# Side-chain requirements of a nanobody against 6-carboxy-5,6,7,8-tetrahydropterin synthase

The target is 6-carboxy-5,6,7,8-tetrahydropterin synthase from Clostridia: MYRLTVKGSFSAAHRLPDHPSPCSRLHGHNWEVAVTVIGEELGPDGMLLDFAVLKQILREVLAKLDHQYLNELPPFGKEFPPTAENLARYIYHEVAARLASYSAVTLQEVRVGESPSAWVVYTP

The starting nanobody, numbered sequentially along its chain, is: QLQLVESGGGLVQAGGSMRLSCAASGSSYFLYSGWHRQAPGKQRELVAAIGWISTNYDDSVKGRFTISRDNTKNTVYLQMNSLKVEDTAVYYCAREDIFPTPTMYWGQGTQVTVSS

Here is the predicted structure of the unmutated complex.
């Protein structure tokens, strides 16, 4: 079994109005994201998936989030607050949809970090 | 509990068109929806997938099938054109919405039969 991981980042602001701390105020992060795919069968080129393909997919997904106020960017809002957990779920499904035609790989997990020291991992 | 209702299946001649619909009984947006199909004696396979805005298709249906969403009706569609006999299967809608507890919901399935 092989595991491929690529990283990306984006800058976005959010607030968590129901949180009892400074998180209820508007603030920004440089969000760090990692995406991991798994598979067992290499293609004729000896690769499970070209890193450039996975990097481009991630870049395109993150471009939609970059320089946004996430609370005003659907589907985020009151019912789906833009927490690291929900960002990880959102990114997971956007990447998974774009990978649907690559039958040799499975999207394993998405990691989202607000800082270098704290990460959420989403694995369905 | 969220319930998914597929509709639009039935009998169609090869070369024909059909649109499947998958409506949710709740009032929430979905983060992901997929159409899967299962022919008798075969494994269930992904046909088309849609995230919030990202789409993709299995190679066997590219150019013939289109997945789309209507957020005002909380519905996802699969437009199937140029149908072939090998497209005959039970089609299932799978969906994950924005609920706090991540759960993939499945519809009961709708039969699509393509006659030669």
């Amino acid at each position: 079994m092989y595991r491929l991981t690529v990283k990306g980042s984006f800058s976005a602001a959010h607030r968590l109005p129901d949180h009892p701390s400074p998180c209820s105020r508007l603030h920004g992060h440089n969000w760090e994201v990692a995406v991991t795919v798994i598979g067992e069968e290499l293609g004729p080129d000896g690769m499970l998936l070209d890193f450039a393909v996975l990097k481009q997919i991630l870049r395109e997904v993150l471009a939609k989030l970059d320089h946004q106020y996430l609370n005003e960017l659907p589907p985020f809002g009151k019912e789906f607050p833009p927490t690291a957990e929900n960002l990880a779920r959102y990114i997971y499904h956007e990447v998974a949809a774009r990978l649907a035609s690559y039958s040799a790989v499975t999207l394993q997990e998405v990691r989202v970090g607000e800082s270098p020291s704290a990460w959420v991992v989403y694995t369905p | 509990q969220l319930q998914l209702v597929e509709s639009g299946g039935g009998l169609v001649q090869a070369g024909g068109s059909m649109r499947l619909s998958c409506a949710a009984s709740g009032s929430s947006y979905f983060l992901y929806s997929g159409w899967h199909r299962q022919a008798p004696g075969k494994q269930r396979e992904l046909v088309a997938a849609i995230g919030w805005i990202s789409t993709n298709y299995d190679d066997s249906v590219k150019g013939r099938f289109t997945i789309s969403r209507d957020n005002t009706k909380n519905t996802v569609y699969l437009q199937m054109n140029s149908l072939k006999v090998e497209d005959t299967a039970v089609y299932y809608c799978a969906r994950e919405d924005i609920f706090p507890t991540p759960t993939m919901y499945w519809g009961q399935g709708t039969q699509v039969t393509v006659s030669s």

All complexes described here are modelled, and the binding outcomes drawn from them are predictions, not measurements.

## CDR2 and the target's P74, P75 and Y90

The first candidate applies A49→F to the starting design, which serves as the template, meaning the best design so far. Binder A49, in CDR2, has no steady contact with the target. The edit is predicted to render the binder far less potent at binding. No reliable complex emerges, possibly because the position has too little room for an aromatic ring.

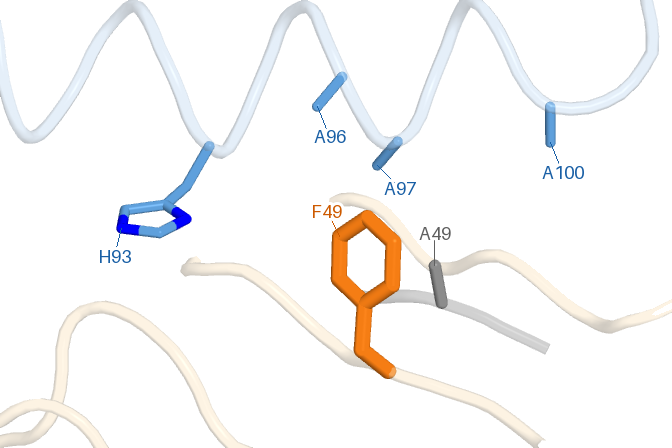
The A49→F site, with the old side chain in gray, the new one in orange, and target H93, A96, A97 and A100 in blue. Dashes in these pictures mark polar contacts in a single prediction; the description keeps to bonds found in a majority of the models.

W52→V replaces a CDR2 tryptophan that rests against target P74, P75 and Y90. It also hydrogen-bonds to the P74 backbone and, through its own backbone, to target E94. The variant is expected to associate far less readily than the template. Its placement is uncertain, but valine plausibly loses both the broad surface and the hydrogen-bond donor of the indole ring.

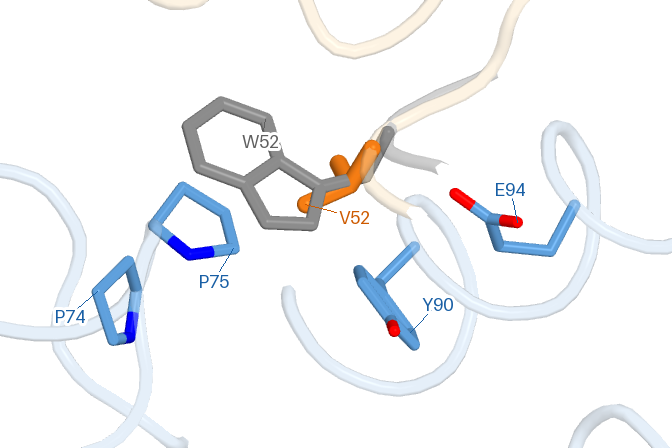
W52→V beside target P74, P75, Y90 and E94.

W52→I puts isoleucine in place of the same tryptophan. In the modelled complex, this is a strongly affinity-reducing edit, and again no binding mode can be trusted. Since neither branched side chain substitutes for the indole, hydrophobicity alone seems insufficient, and the target's prolines may favor a flat aromatic partner.

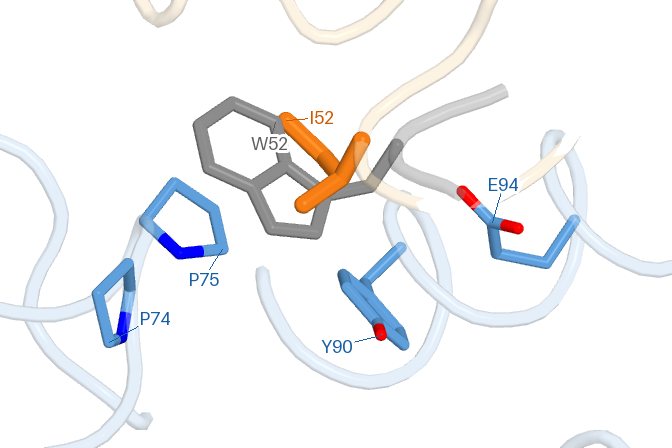
W52→I beside target P74, P75, Y90 and E94.

## CDR3 and CDR1 at the target's R89 and H93

E96→L alters a CDR3 glutamate that forms a salt bridge with target R89 and both touches and hydrogen-bonds to target H93. With leucine swapped in, the nanobody ends up a far weaker binder in the prediction. The new contacts are unresolved, although the loss of a charged partner for R89 is a likely cause.

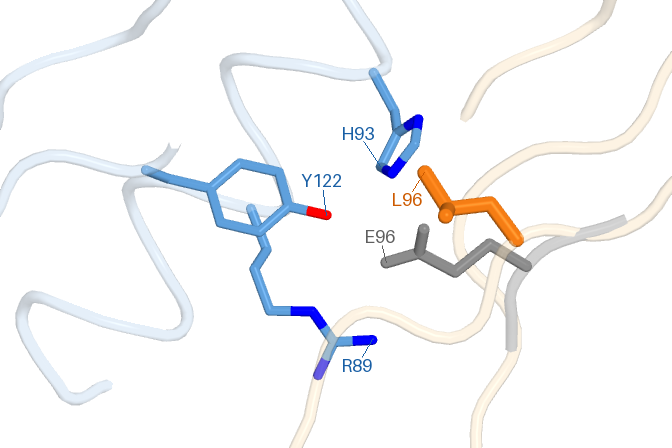
E96→L laid onto the template's pose, with target R89, H93 and Y122.

In CDR1, L31→F changes a leucine nestled against target F80, R89 and H93. The edit sharply decreases the computed affinity. The model settles on no dependable arrangement, perhaps because a larger, rigid ring cannot fit where leucine does.

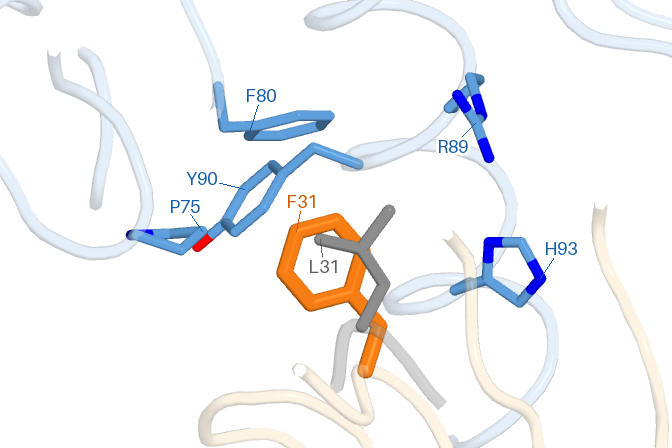
L31→F among target P75, F80, R89, Y90 and H93.

Y32→Q replaces the adjacent CDR1 tyrosine, which leans on target H93. With glutamine in place, the binder is predicted to underperform the template by a wide margin. Its position on the target is unclear; a flexible amide presumably cannot reproduce the packing of a ring against histidine.

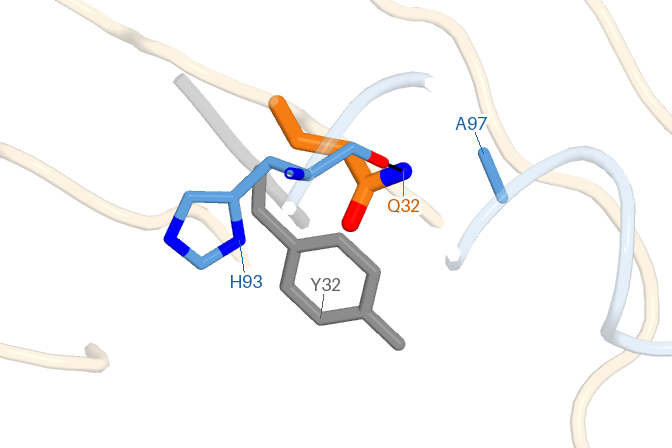
Y32→Q near target H93 and A97.

## Around the target's A97 and the interface rim

I50→F concerns a CDR2 isoleucine with no persistent target contact. By the prediction, it may leave the binder far less potent at binding than the template. No credible complex is obtained, so contacts cannot explain the result, though the ring might disturb the nanobody's own packing.

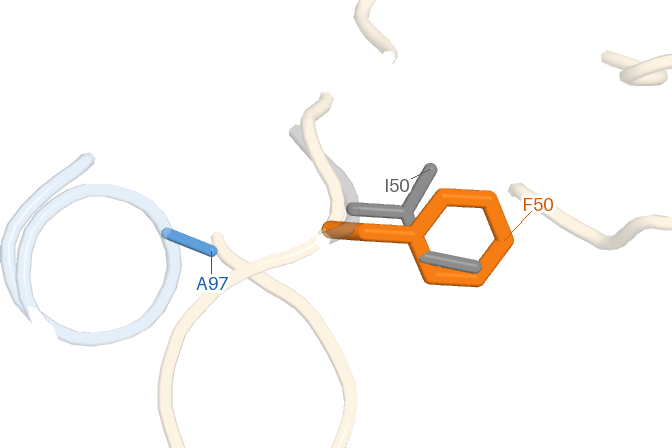
I50→F laid onto the template's pose, with target A97.

T55→A shortens a CDR2 threonine that only grazes target A97. The variant is computed to associate about as readily as the template, which is retained. Alanine grazes the same residue, suggesting that the threonine hydroxyl contributes little.

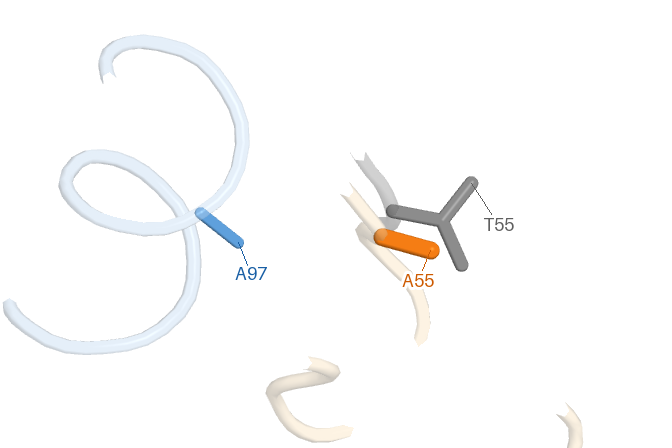
T55→A next to target A97.

P100→I replaces a CDR3 proline that makes no lasting contact with the target. It is predicted to be an affinity-enhancing edit, and this candidate becomes the template. Isoleucine makes no lasting contact either, but binder Y32 now meets target A96 and A97, while binder I98 leaves target E79. The benefit seems indirect, perhaps arising as the loop resettles without proline's backbone constraint.

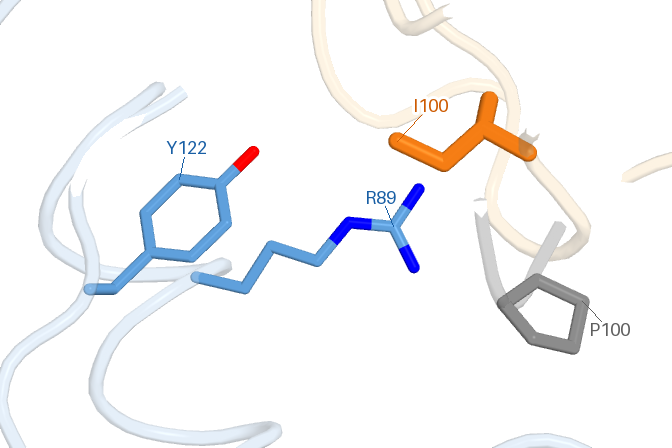
P100→I with target R89 and Y122, the earlier binder laid onto the new pose.

A49→L enlarges the CDR2 alanine, which in this template sits against target A97. The swap yields a weaker predicted binder. Leucine only brushes target A97 and A100. Binder I53 and S54 add contacts around target E94 and R98, but binder W52 loses its hydrogen bond to target P74, and binder Y32 and L46 part from target A96 and A100, respectively. As with phenylalanine, extra bulk here probably prevents close seating.

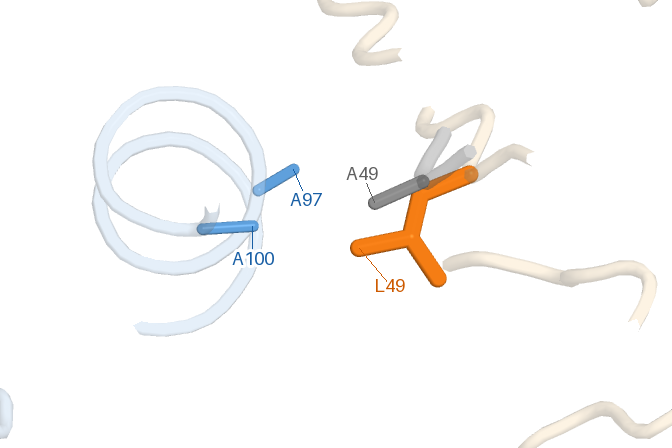
A49→L facing target A97 and A100.

Y29→G removes a CDR1 side chain that lightly touches target E79. The edit increases the modelled affinity and is carried forward alongside P100→I. Glycine has no steady target contact, so the contacts do not account for the gain; greater backbone freedom in CDR1 is one possibility.

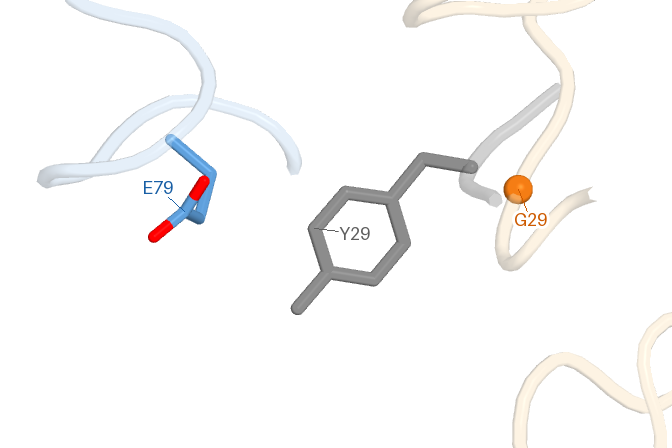
Y29→G near target E79.

## CDR2 along the target's E94 to S101

S54→Y changes a CDR2 serine that lies against target E94 and R98 and hydrogen-bonds to both, with its backbone also bonding to E94. The edit is expected to make the binder much less potent at binding. No well-defined complex results, and tyrosine is probably too long to place its hydroxyl in this close polar network.

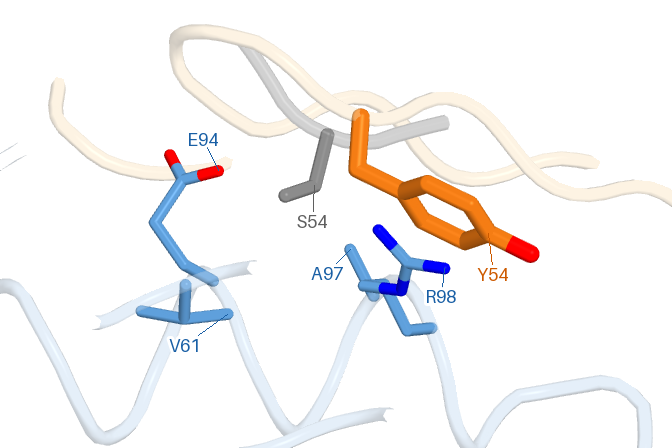
S54→Y among target V61, E94, A97 and R98.

N56→G removes a CDR2 asparagine that contacts target R98 and hydrogen-bonds to its backbone and to target S101. The variant is predicted to associate far more readily than the template, and replaces it. Glycine merely skims target A97 and A100, but binder Y57 gains a backbone-to-backbone hydrogen bond with target S101. Binder L31 and E96 gain packing against target Y90 and R89, respectively, while binder Y32 leaves target A96 and binder F99 leaves target E79. Removing the side chain may let the main chains approach, outweighing the asparagine's lost bonds.

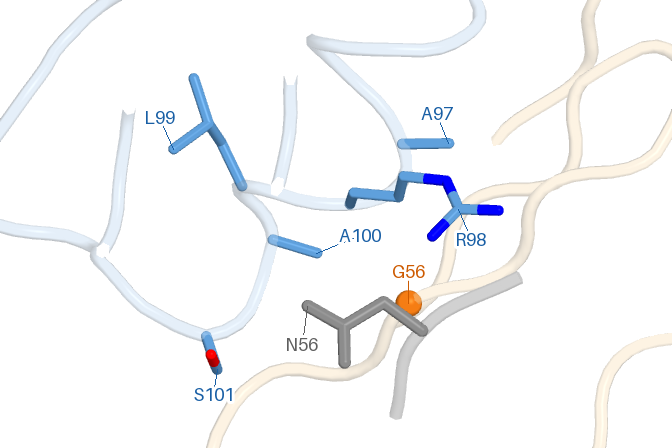
N56→G alongside target A97, R98, L99, A100 and S101.

## Loops facing the target's P75, F80 and K64

F30→K exchanges a CDR1 phenylalanine in marginal contact with target P75. The model treats this as a strongly affinity-reducing edit. Lysine finds no steady target partner; binder E96 loses its packing against target R89, and binder F99 regains target E79. These small shifts hardly explain the loss, and the ring may instead support the shape of CDR1.

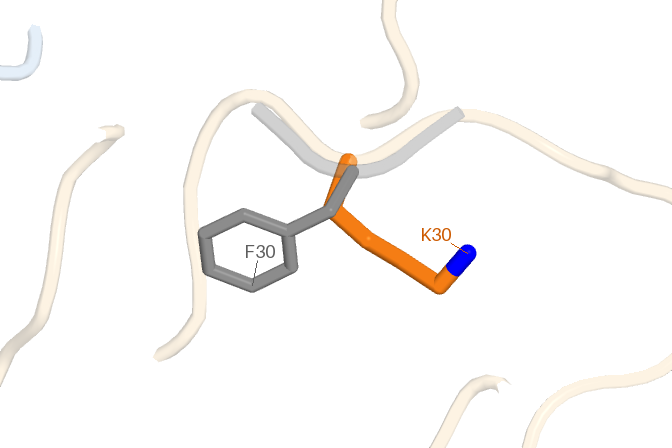
F30→K, with no target residue close enough to be drawn.

I53→P alters a CDR2 isoleucine that rests on target K64 and hydrogen-bonds through its backbone to target E94. With proline swapped in, the nanobody is expected to end up a far weaker binder. It cannot be placed with confidence. Proline lacks an amide hydrogen and restricts the backbone, so it probably disrupts the bonding to E94.

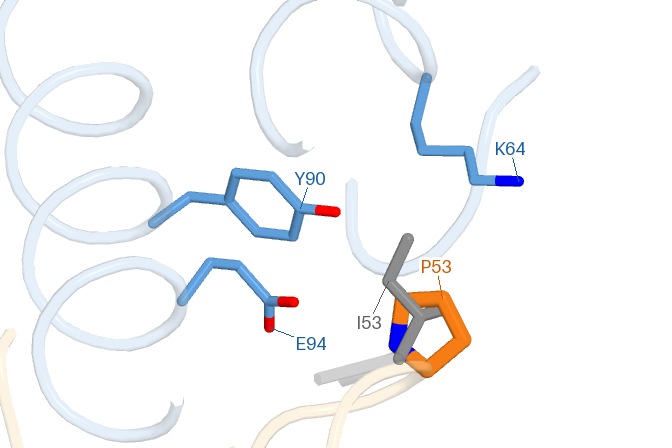
I53→P laid onto the template's pose, with target K64, Y90 and E94.

I98→F enlarges a CDR3 isoleucine that, in the current template, lies against target E79 and F80. The edit leaves predicted affinity essentially unaltered and is not adopted. Phenylalanine keeps both contacts and reaches target P75, while binder F99 gains target E79 and binder P102 loses target Y122. The gains and the loss may offset each other.

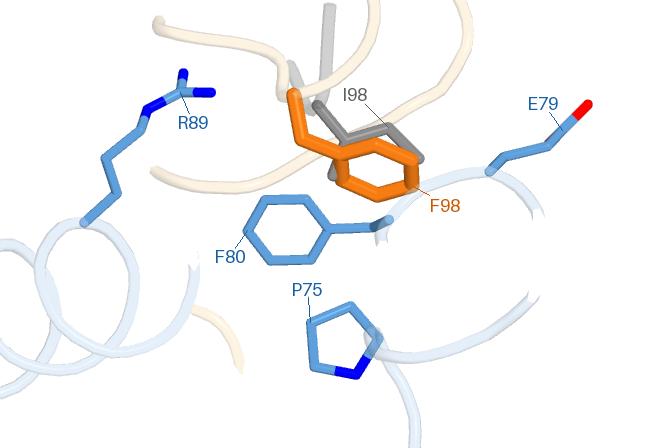
I98→F with target P75, E79, F80 and R89.

S54→E places a charge at the CDR2 serine that hydrogen-bonds to target E94 and R98. With glutamate in place, the modelled binder appears to underperform the template. It keeps the backbone bond to E94, contacts target V61, E94 and R98, and forms salt bridges with target K64 and R98. However, its carboxylate lies close to that of E94. Repulsion and the loss of serine's compact hydrogen bonding probably outweigh the salt bridges.

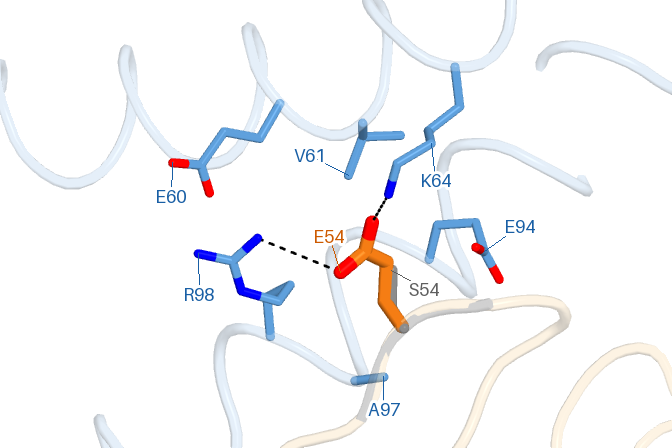
S54→E among target E60, V61, K64, E94, A97 and R98.

I98→V trims the CDR3 isoleucine that touches target E79 and F80. The edit is predicted to leave the binder about equally potent at binding, and the template stands. Valine retains only F80, and binder E96 loses its packing against target R89. Together with the phenylalanine result, this suggests a position tolerant of hydrophobic side chains of different sizes.

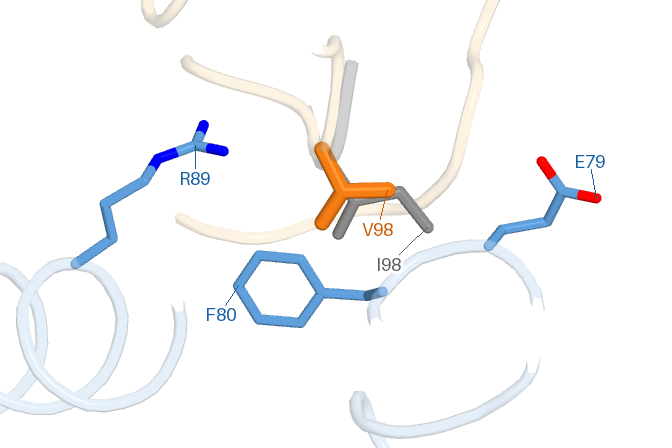
I98→V with target E79, F80 and R89.

## The interface as a whole

The best design combines P100→I, Y29→G and N56→G. Its interface is modelled with confidence, and it is predicted to bind far better than the starting nanobody.

Its sequence is: QLQLVESGGGLVQAGGSMRLSCAASGSSGFLYSGWHRQAPGKQRELVAAIGWISTGYDDSVKGRFTISRDNTKNTVYLQMNSLKVEDTAVYYCAREDIFITPTMYWGQGTQVTVSS

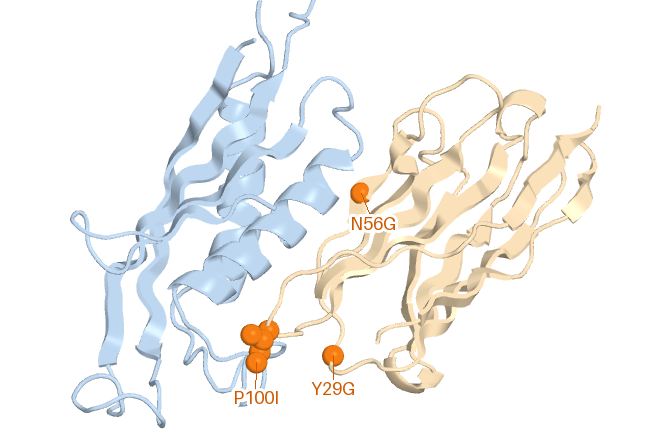
The whole final complex, with the target in pale blue, the binder in pale orange, and side chains that differ from the start as orange spheres.

The predictions favor a binder that engages the target's helical surface from R89 to R98 and the loops beside it. Target R89 and H93 are best served by acidic E96 of the binder, together with its aliphatic L31 and aromatic Y32, while the backbones of binder D97 and F99 also hydrogen-bond to R89. In CDR2, the favored arrangement has the W52 indole against target P74, P75 and Y90, the backbone of residues 52 to 54 bonded to target E94, and the small hydroxyl side chain of S54 linking target E94 and R98.

Around this core, the predictions prefer alanine at binder position 49, glycine at 29 and 56, and isoleucine over proline at 100. They also favor keeping binder F30 and I50, although neither has much contact with the target. Binder position 55 accepts alanine, and 98 accepts valine or phenylalanine. The edits to avoid, on these predictions, are added bulk at binder positions 31, 49, 50 or 54, loss of the aromatic ring at 30, 32 or 52, loss of the charge at 96, proline at 53, and an acidic side chain at 54, beside target E94.